Q: The target is a DUF3301 domain-containing protein from Pseudomonadota.

Target sequence: MVIELIDLFVLAFFGSAGYYLFSATRVRELAIQAVRRASRDGDFQFLDDSVALQRVSLSRDSSGRWRMWRQYRFEYSYDGVQREAGAVIMLGKRLQSLVVTEPGQVLH

Starting minibinder sequence: HNLKEEIRAKTIGFILIVGPAISFAEFIKELKKEIKKAGGKERERLEKILLILQDAFLTHVMEAMELFDDIIRDIKELQ

Predicted starting complex, target first:
Amino acid sequence: MVIELIDLFVLAFFGSAGYYLFSATRVRELAIQAVRRASRDGDFQFLDDSVALQRVSLSRDSSGRWRMWRQYRFEYSYDGVQREAGAVIMLGKRLQSLVVTEPGQVLH
Amino acid sequence: HNLKEEIRAKTIGFILIVGPAISFAEFIKELKKEIKKAGGKERERLEKILLILQDAFLTHVMEAMELFDDIIRDIKELQ
């Protein structure tokens, strides 16, 4: 059997796709974990299925290395009824920013 | 072990990353043309796909840039 250059390119493409799926899934899981931790600290209800990639870019981390910059949108609720949209930004595998509305309007 | 062998292996790896990156860039270019024609829910679906392709493309670019830096560092170490 003769292996052509196209066969090697196809194999590299599908191998790359598999690597991408694994890597992107891992970062999404880390983003979910970060929001879940914040939900316990901030006393809000987090909707796991709502986490969706919103924006991608490249940025340098604090050590000057290039990392994937990923912004995820998620939905949450303080009272279990009203849903709000928040954002979590991952730089590589590290949490860079998490944005939620503060529960400051109800004082008891 | 052998720094020259390590450089050769990393160079092969770089080529294997750049190939798929070029393919993603071409798919992104064509998809952007289709998005300009589309509207409504079709456009929303295509924009989500574009985001996935952009993530894949940028991931390959990042990996290639980091690997290139490693190769250059190894070459300087030979000197």

A: All structures and outcomes here are computed predictions, plausible but unverified by measurement.

Q: Is the binder's E66N variant expected to keep, gain or lose binding?

A: It is predicted to gain a great deal, and becomes the reference, the design that further swaps build on. On the binder's second helix, E66 forms a salt bridge with target R65 and a hydrogen bond to the backbone of target W66. Asparagine keeps that hydrogen bond and lies against both residues, while binder D70 takes over the bridge. The shorter, neutral amide seems to fit more snugly.

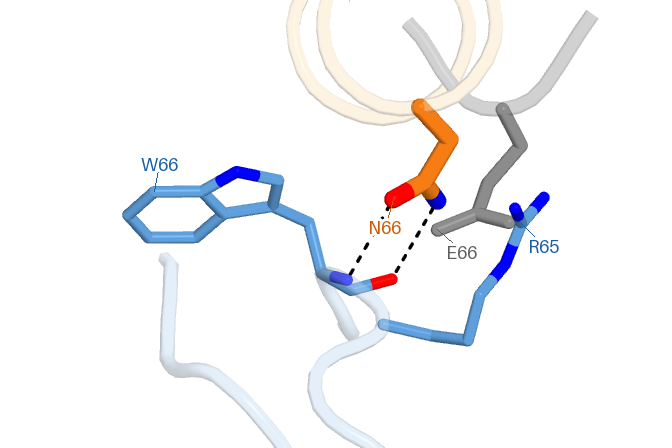
E66N beside target R65 and W66, with the old side chain gray, the new one orange and the target's residues blue. Each close-up shows one of several predicted models, with close polar atoms joined by dashes; the text counts only contacts that most of the models share.

Q: How would N66D change the interaction?

A: It would likely weaken it greatly, so N66 stays. Aspartate retains the backbone hydrogen bond and pairs with target R65 and R67, but loses the close fit against target R65 and W66. Both acids trail asparagine, perhaps because a charged group pays more to shed water here.

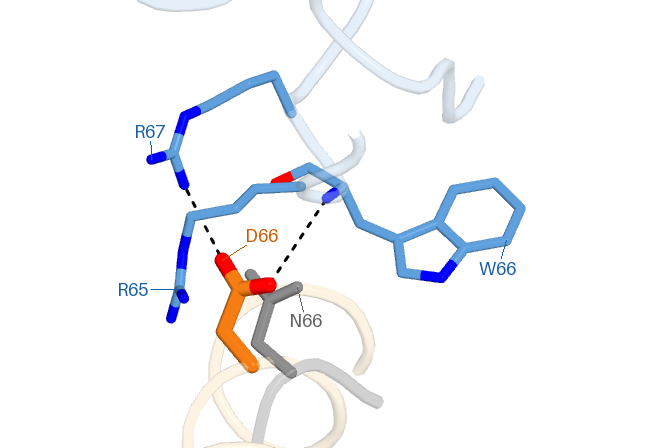
N66D with target R65, W66 and R67.

Q: Would D55V/H60M bind more weakly than the reference, or more strongly?

A: More weakly, by prediction, and neither swap is kept. Valine still touches target V56 and adds target Y20, but cannot replace the salt bridge from D55 to target R70. Methionine gives up the histidine's hydrogen bond to target S16 and its contact with Y20. Either loss on the second helix could be responsible.

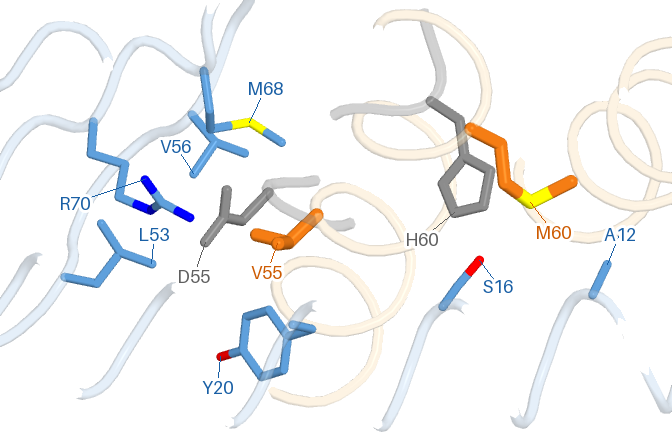
D55V/H60M among target residues including S16, Y20, V56 and R70.

Q: How does L58N stack up against the reference?

A: Far behind it in predicted binding. Binder L58, on the second helix, nestles against V56, S57, L58 and M68 of the target's strands. Asparagine reaches only the last two, and its polar amide probably suits this greasy patch poorly.

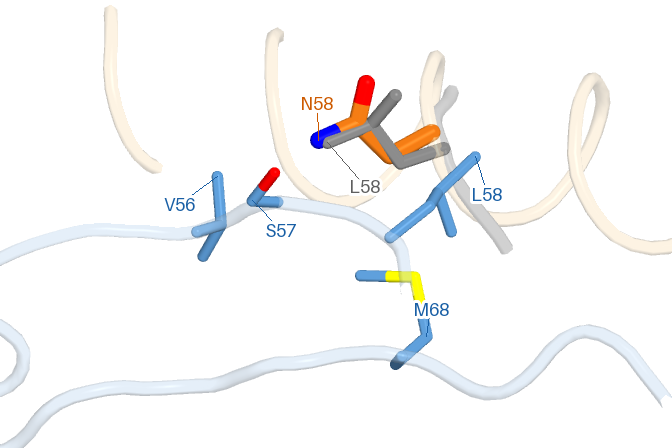
Binder swap L58N against target V56, S57, L58 and M68.

Q: Is F27Y a favorable change for binding?

A: It is predicted to be neutral, and the reference stands. On the first helix, F27 rests against target F13. Tyrosine makes no lasting contact, and binder S23 also leaves F13, which suggests that these contacts contribute little.

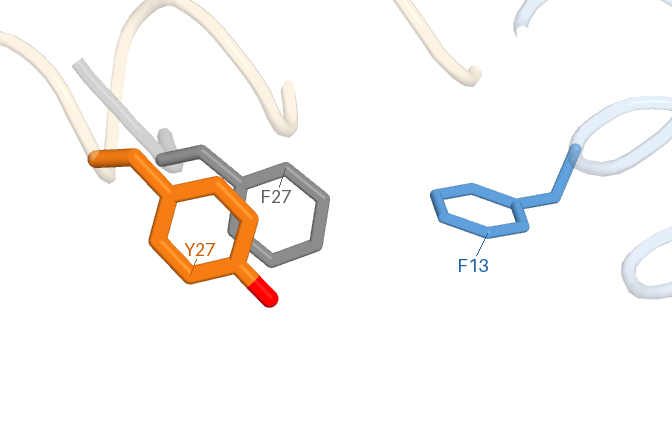
F27Y near target F13.

Q: State whether F24Y/H60Y is favorable or unfavorable.

A: Neither; modelled binding is about level, and the pair is not carried forward. Tyrosine at 24 meets target F13 as phenylalanine does. Tyrosine at 60 preserves the hydrogen bond to target S16 and the contact with target Y20, so each new ring appears to do its predecessor's job.

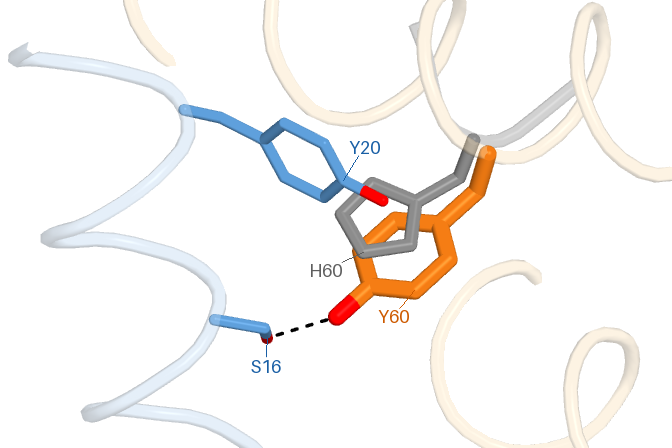
H60Y with target S16 and Y20.

Q: Should D55L keep, gain or lose binding?

A: It is expected to lose binding. Leucine trades the contact with target V56 and the bridge to target R70 for a contact with target M68. Binder M62 loses M68, and binder S23 loses target F13. As a lone swap, this points to the value of the aspartate.

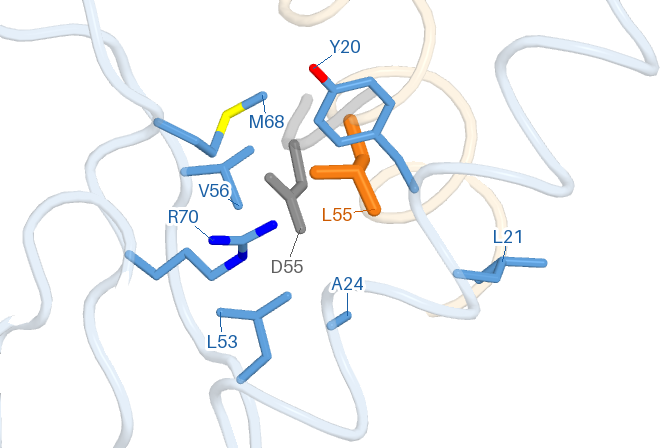
D55L with nearby target residues including V56, M68 and R70.

Q: What would L51H/N66F do to the interaction?

A: It would likely weaken it severely. In the reference, binder L51 lies against target L53 and Q54, and binder N66 bonds to the backbone of target W66, which a phenylalanine side chain cannot do. The variant has no reliably predicted placement on the target, so there are no new contacts to explain the drop or divide the blame.

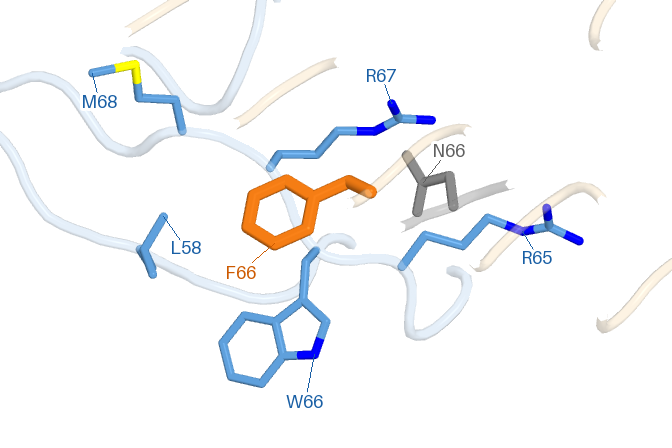
N66F with target L58, R65, W66, R67 and M68.

Q: Would L58R bind more weakly or more strongly than the reference?

A: Much more weakly, the prediction says. Arginine touches target V56 and M68 but loses target S57 and L58. Binder S23 and F27 also come away from target F13, and binder L51 from target Q54. A charged side chain seems as ill suited to this patch as the polar amide.

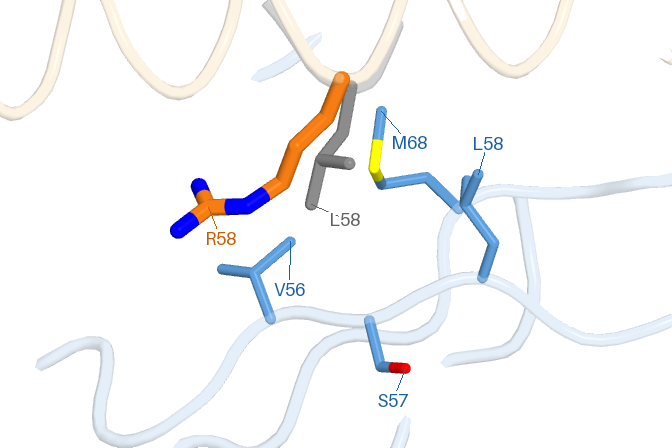
Binder swap L58R against target V56, S57, L58 and M68.

Q: How does T59Q compare with the reference?

A: It is ahead in predicted binding, making E66N/T59Q the new reference. Threonine, on the second helix, simply touches target Y20. Glutamine keeps that contact, hydrogen bonds to the backbone of Y20 and reaches target M68. Its extra length probably brings a polar group within range of the backbone.

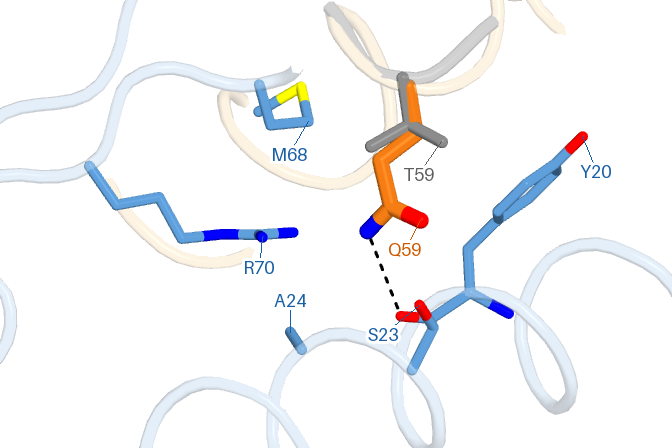
T59Q with target Y20, S23, A24, M68 and R70.

Q: Is D55I favorable for binding?

A: No, it is predicted to be strongly unfavorable. Isoleucine stays against target V56 but forfeits the bridge to target R70, while binder L51 loses target Q54 and binder M62 loses target M68. Hydrophobic contact again seems a poor substitute for the charge pair.

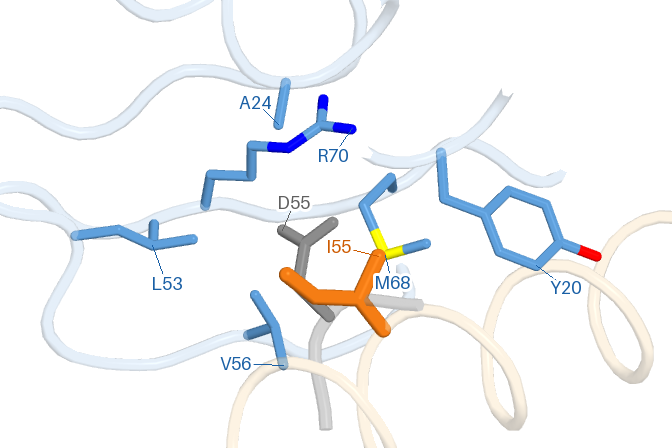
D55I amid target residues including L53, V56, M68 and R70.

Q: Is M65L favorable or unfavorable?

A: Neither; it looks neutral in the prediction, and M65 stays. Both side chains lean from the second helix onto target W66, whose broad ring appears to accept either hydrophobic partner.

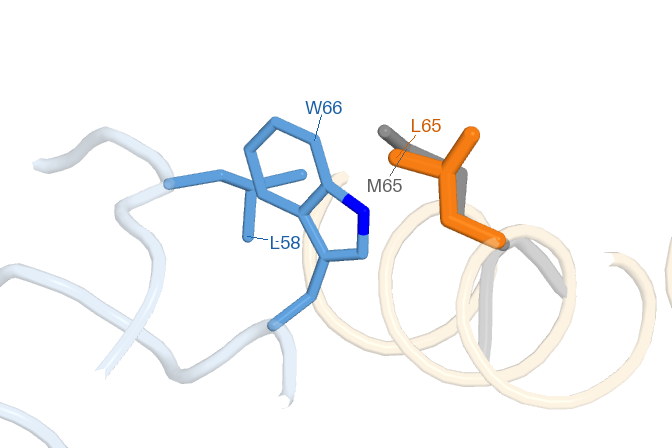
M65L beside target L58 and W66.

Q: Is D55L/Q59W expected to keep, gain or lose binding?

A: A large loss is expected. The bridge to target R70 and the backbone hydrogen bond to target Y20 both disappear, with leucine against target Y20 and V56 and tryptophan on target Y19. Binder L51 and H60 lose contacts too. New ones, from binder P20 to target F9 and binder L53 to target F13, apparently fail to compensate. This round does not isolate the tryptophan's share.

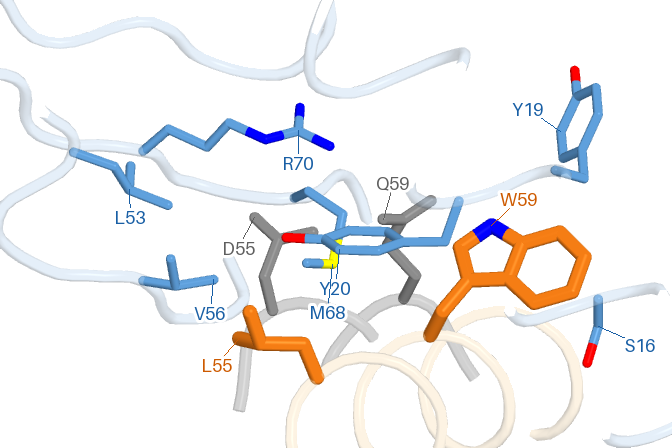
D55L/Q59W with target residues including Y19, Y20, V56 and R70.

Q: How would F24T change the interaction?

A: It likely wouldn't change it much, and the reference keeps F24. That first-helix ring lies across target F13 and A17, whereas threonine holds no stable contact. The ring therefore looks dispensable.

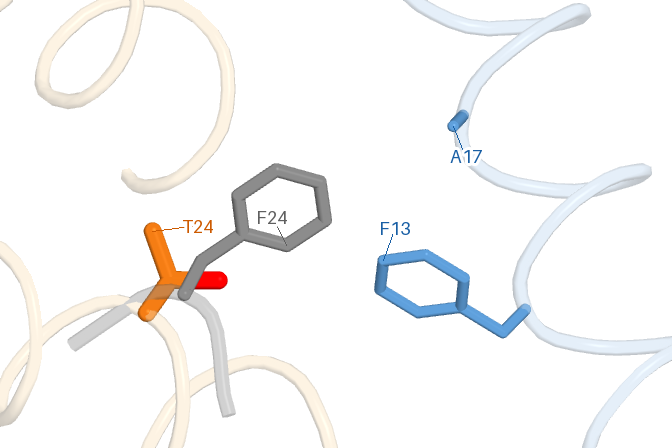
F24T near target F13 and A17.

Q: Would F27G make binding weaker or stronger?

A: Probably neither; the predictions are roughly equal, and F27 stays. Glycine removes the side chain and its contact with target F13. As with tyrosine here, little seems to depend on that contact.

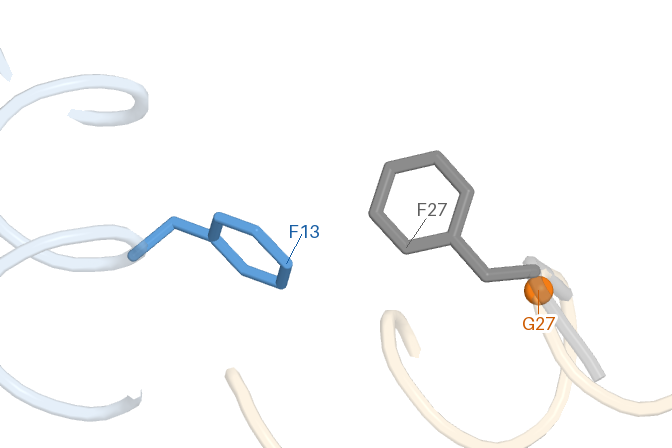
F27G near target F13.

Q: How does F24L/Q59R stack up against the reference?

A: Behind it in modelled binding. Leucine loses target F13 and A17. Arginine gives up the hydrogen bond to target Y20 and only grazes target Y19, S23 and M68, though binder I52 gains target L21. Since position 24 tolerates other swaps, Q59R is the likelier cause, but it is not tested alone.

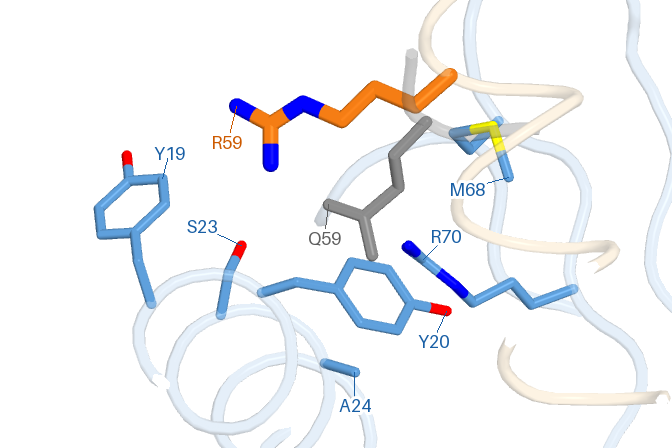
Q59R with target residues including Y19, Y20, S23 and M68.

Q: Is L51D/D70L a favorable change?

A: No, it is computed to be highly unfavorable. Aspartate at 51 loses target L53 and Q54, and leucine at 70 cannot bridge to target R65. Binder D55 and N66 also loosen from target V56 and R65 respectively. Binder I52 and A56 pick up target L21 and Y20, apparently to little benefit. Either swap could drive the drop.

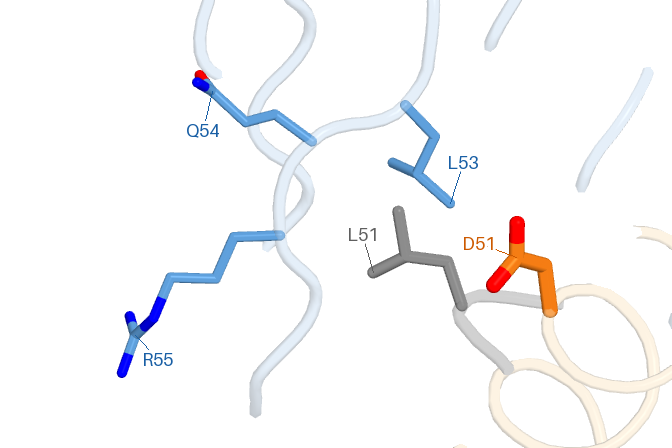
L51D beside target L53, Q54 and R55.

Q: State whether I17H/A56L is favorable or unfavorable.

A: Favorable, by prediction, and both swaps join the reference. Neither old side chain touches the target consistently. Histidine on the first helix now meets target Y20, and leucine on the second fits against target A17, Y20 and L21. Covering more of this largely hydrophobic helix face plausibly explains the gain, though neither swap can take the credit alone.

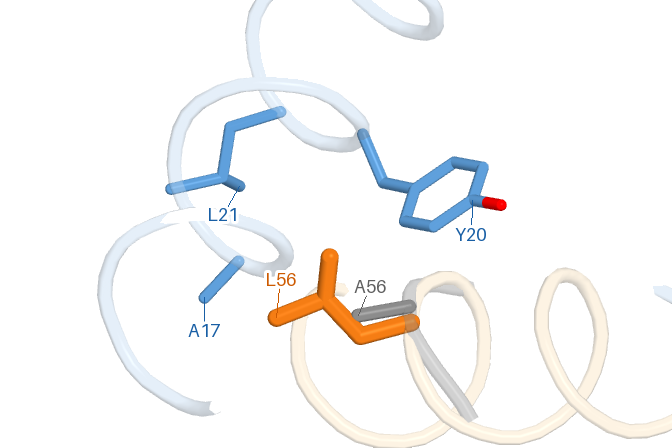
A56L against target A17, Y20 and L21.

Q: Which design is best overall?

A: The one carrying I17H/A56L/T59Q/E66N. Its predicted binding is far ahead of the start, and its interface is modelled with confidence.

Final sequence: HNLKEEIRAKTIGFILHVGPAISFAEFIKELKKEIKKAGGKERERLEKILLILQDLFLQHVMEAMNLFDDIIRDIKELQ

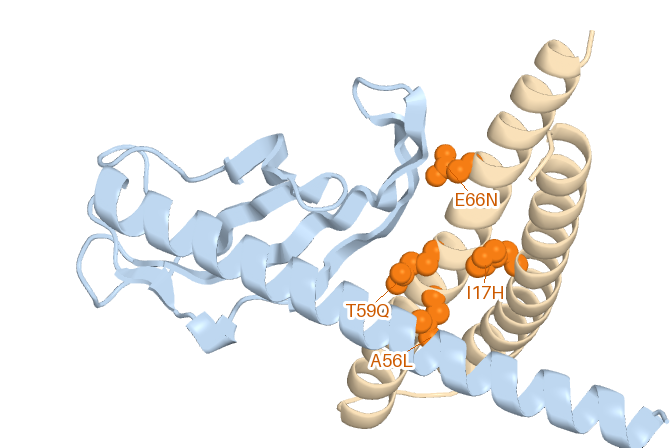
The whole final complex, with the target pale blue, the binder pale orange and the side chains of I17H/A56L/T59Q/E66N as orange spheres.

Q: What does this target want from a binder?

A: The predictions favor an interface carried mainly by the binder's second helix. Leucine at 58 suits the hydrophobic strand patch around target V56, L58 and M68. Binder L51, V61 and M62 extend the contact with the strands, though none is varied alone, and either methionine or leucine serves at 65. Binder L56 and H17 are favored as a pair around target Y20.

Around that core, they favor neutral amides that reach the target's backbone, from binder Q59 to target Y20 and binder N66 to target W66. They also favor aspartate at 55 facing target R70 and, less certainly, aspartate at 70 facing target R65.

They argue against hydrophobic replacements at binder position 55, polar or charged ones at 58, acids at 66 despite the nearby arginines, and probably tryptophan or arginine at 59. Binder positions 24 and 27, beside target F13, appear tolerant, since each can lose its ring with little change in predicted binding.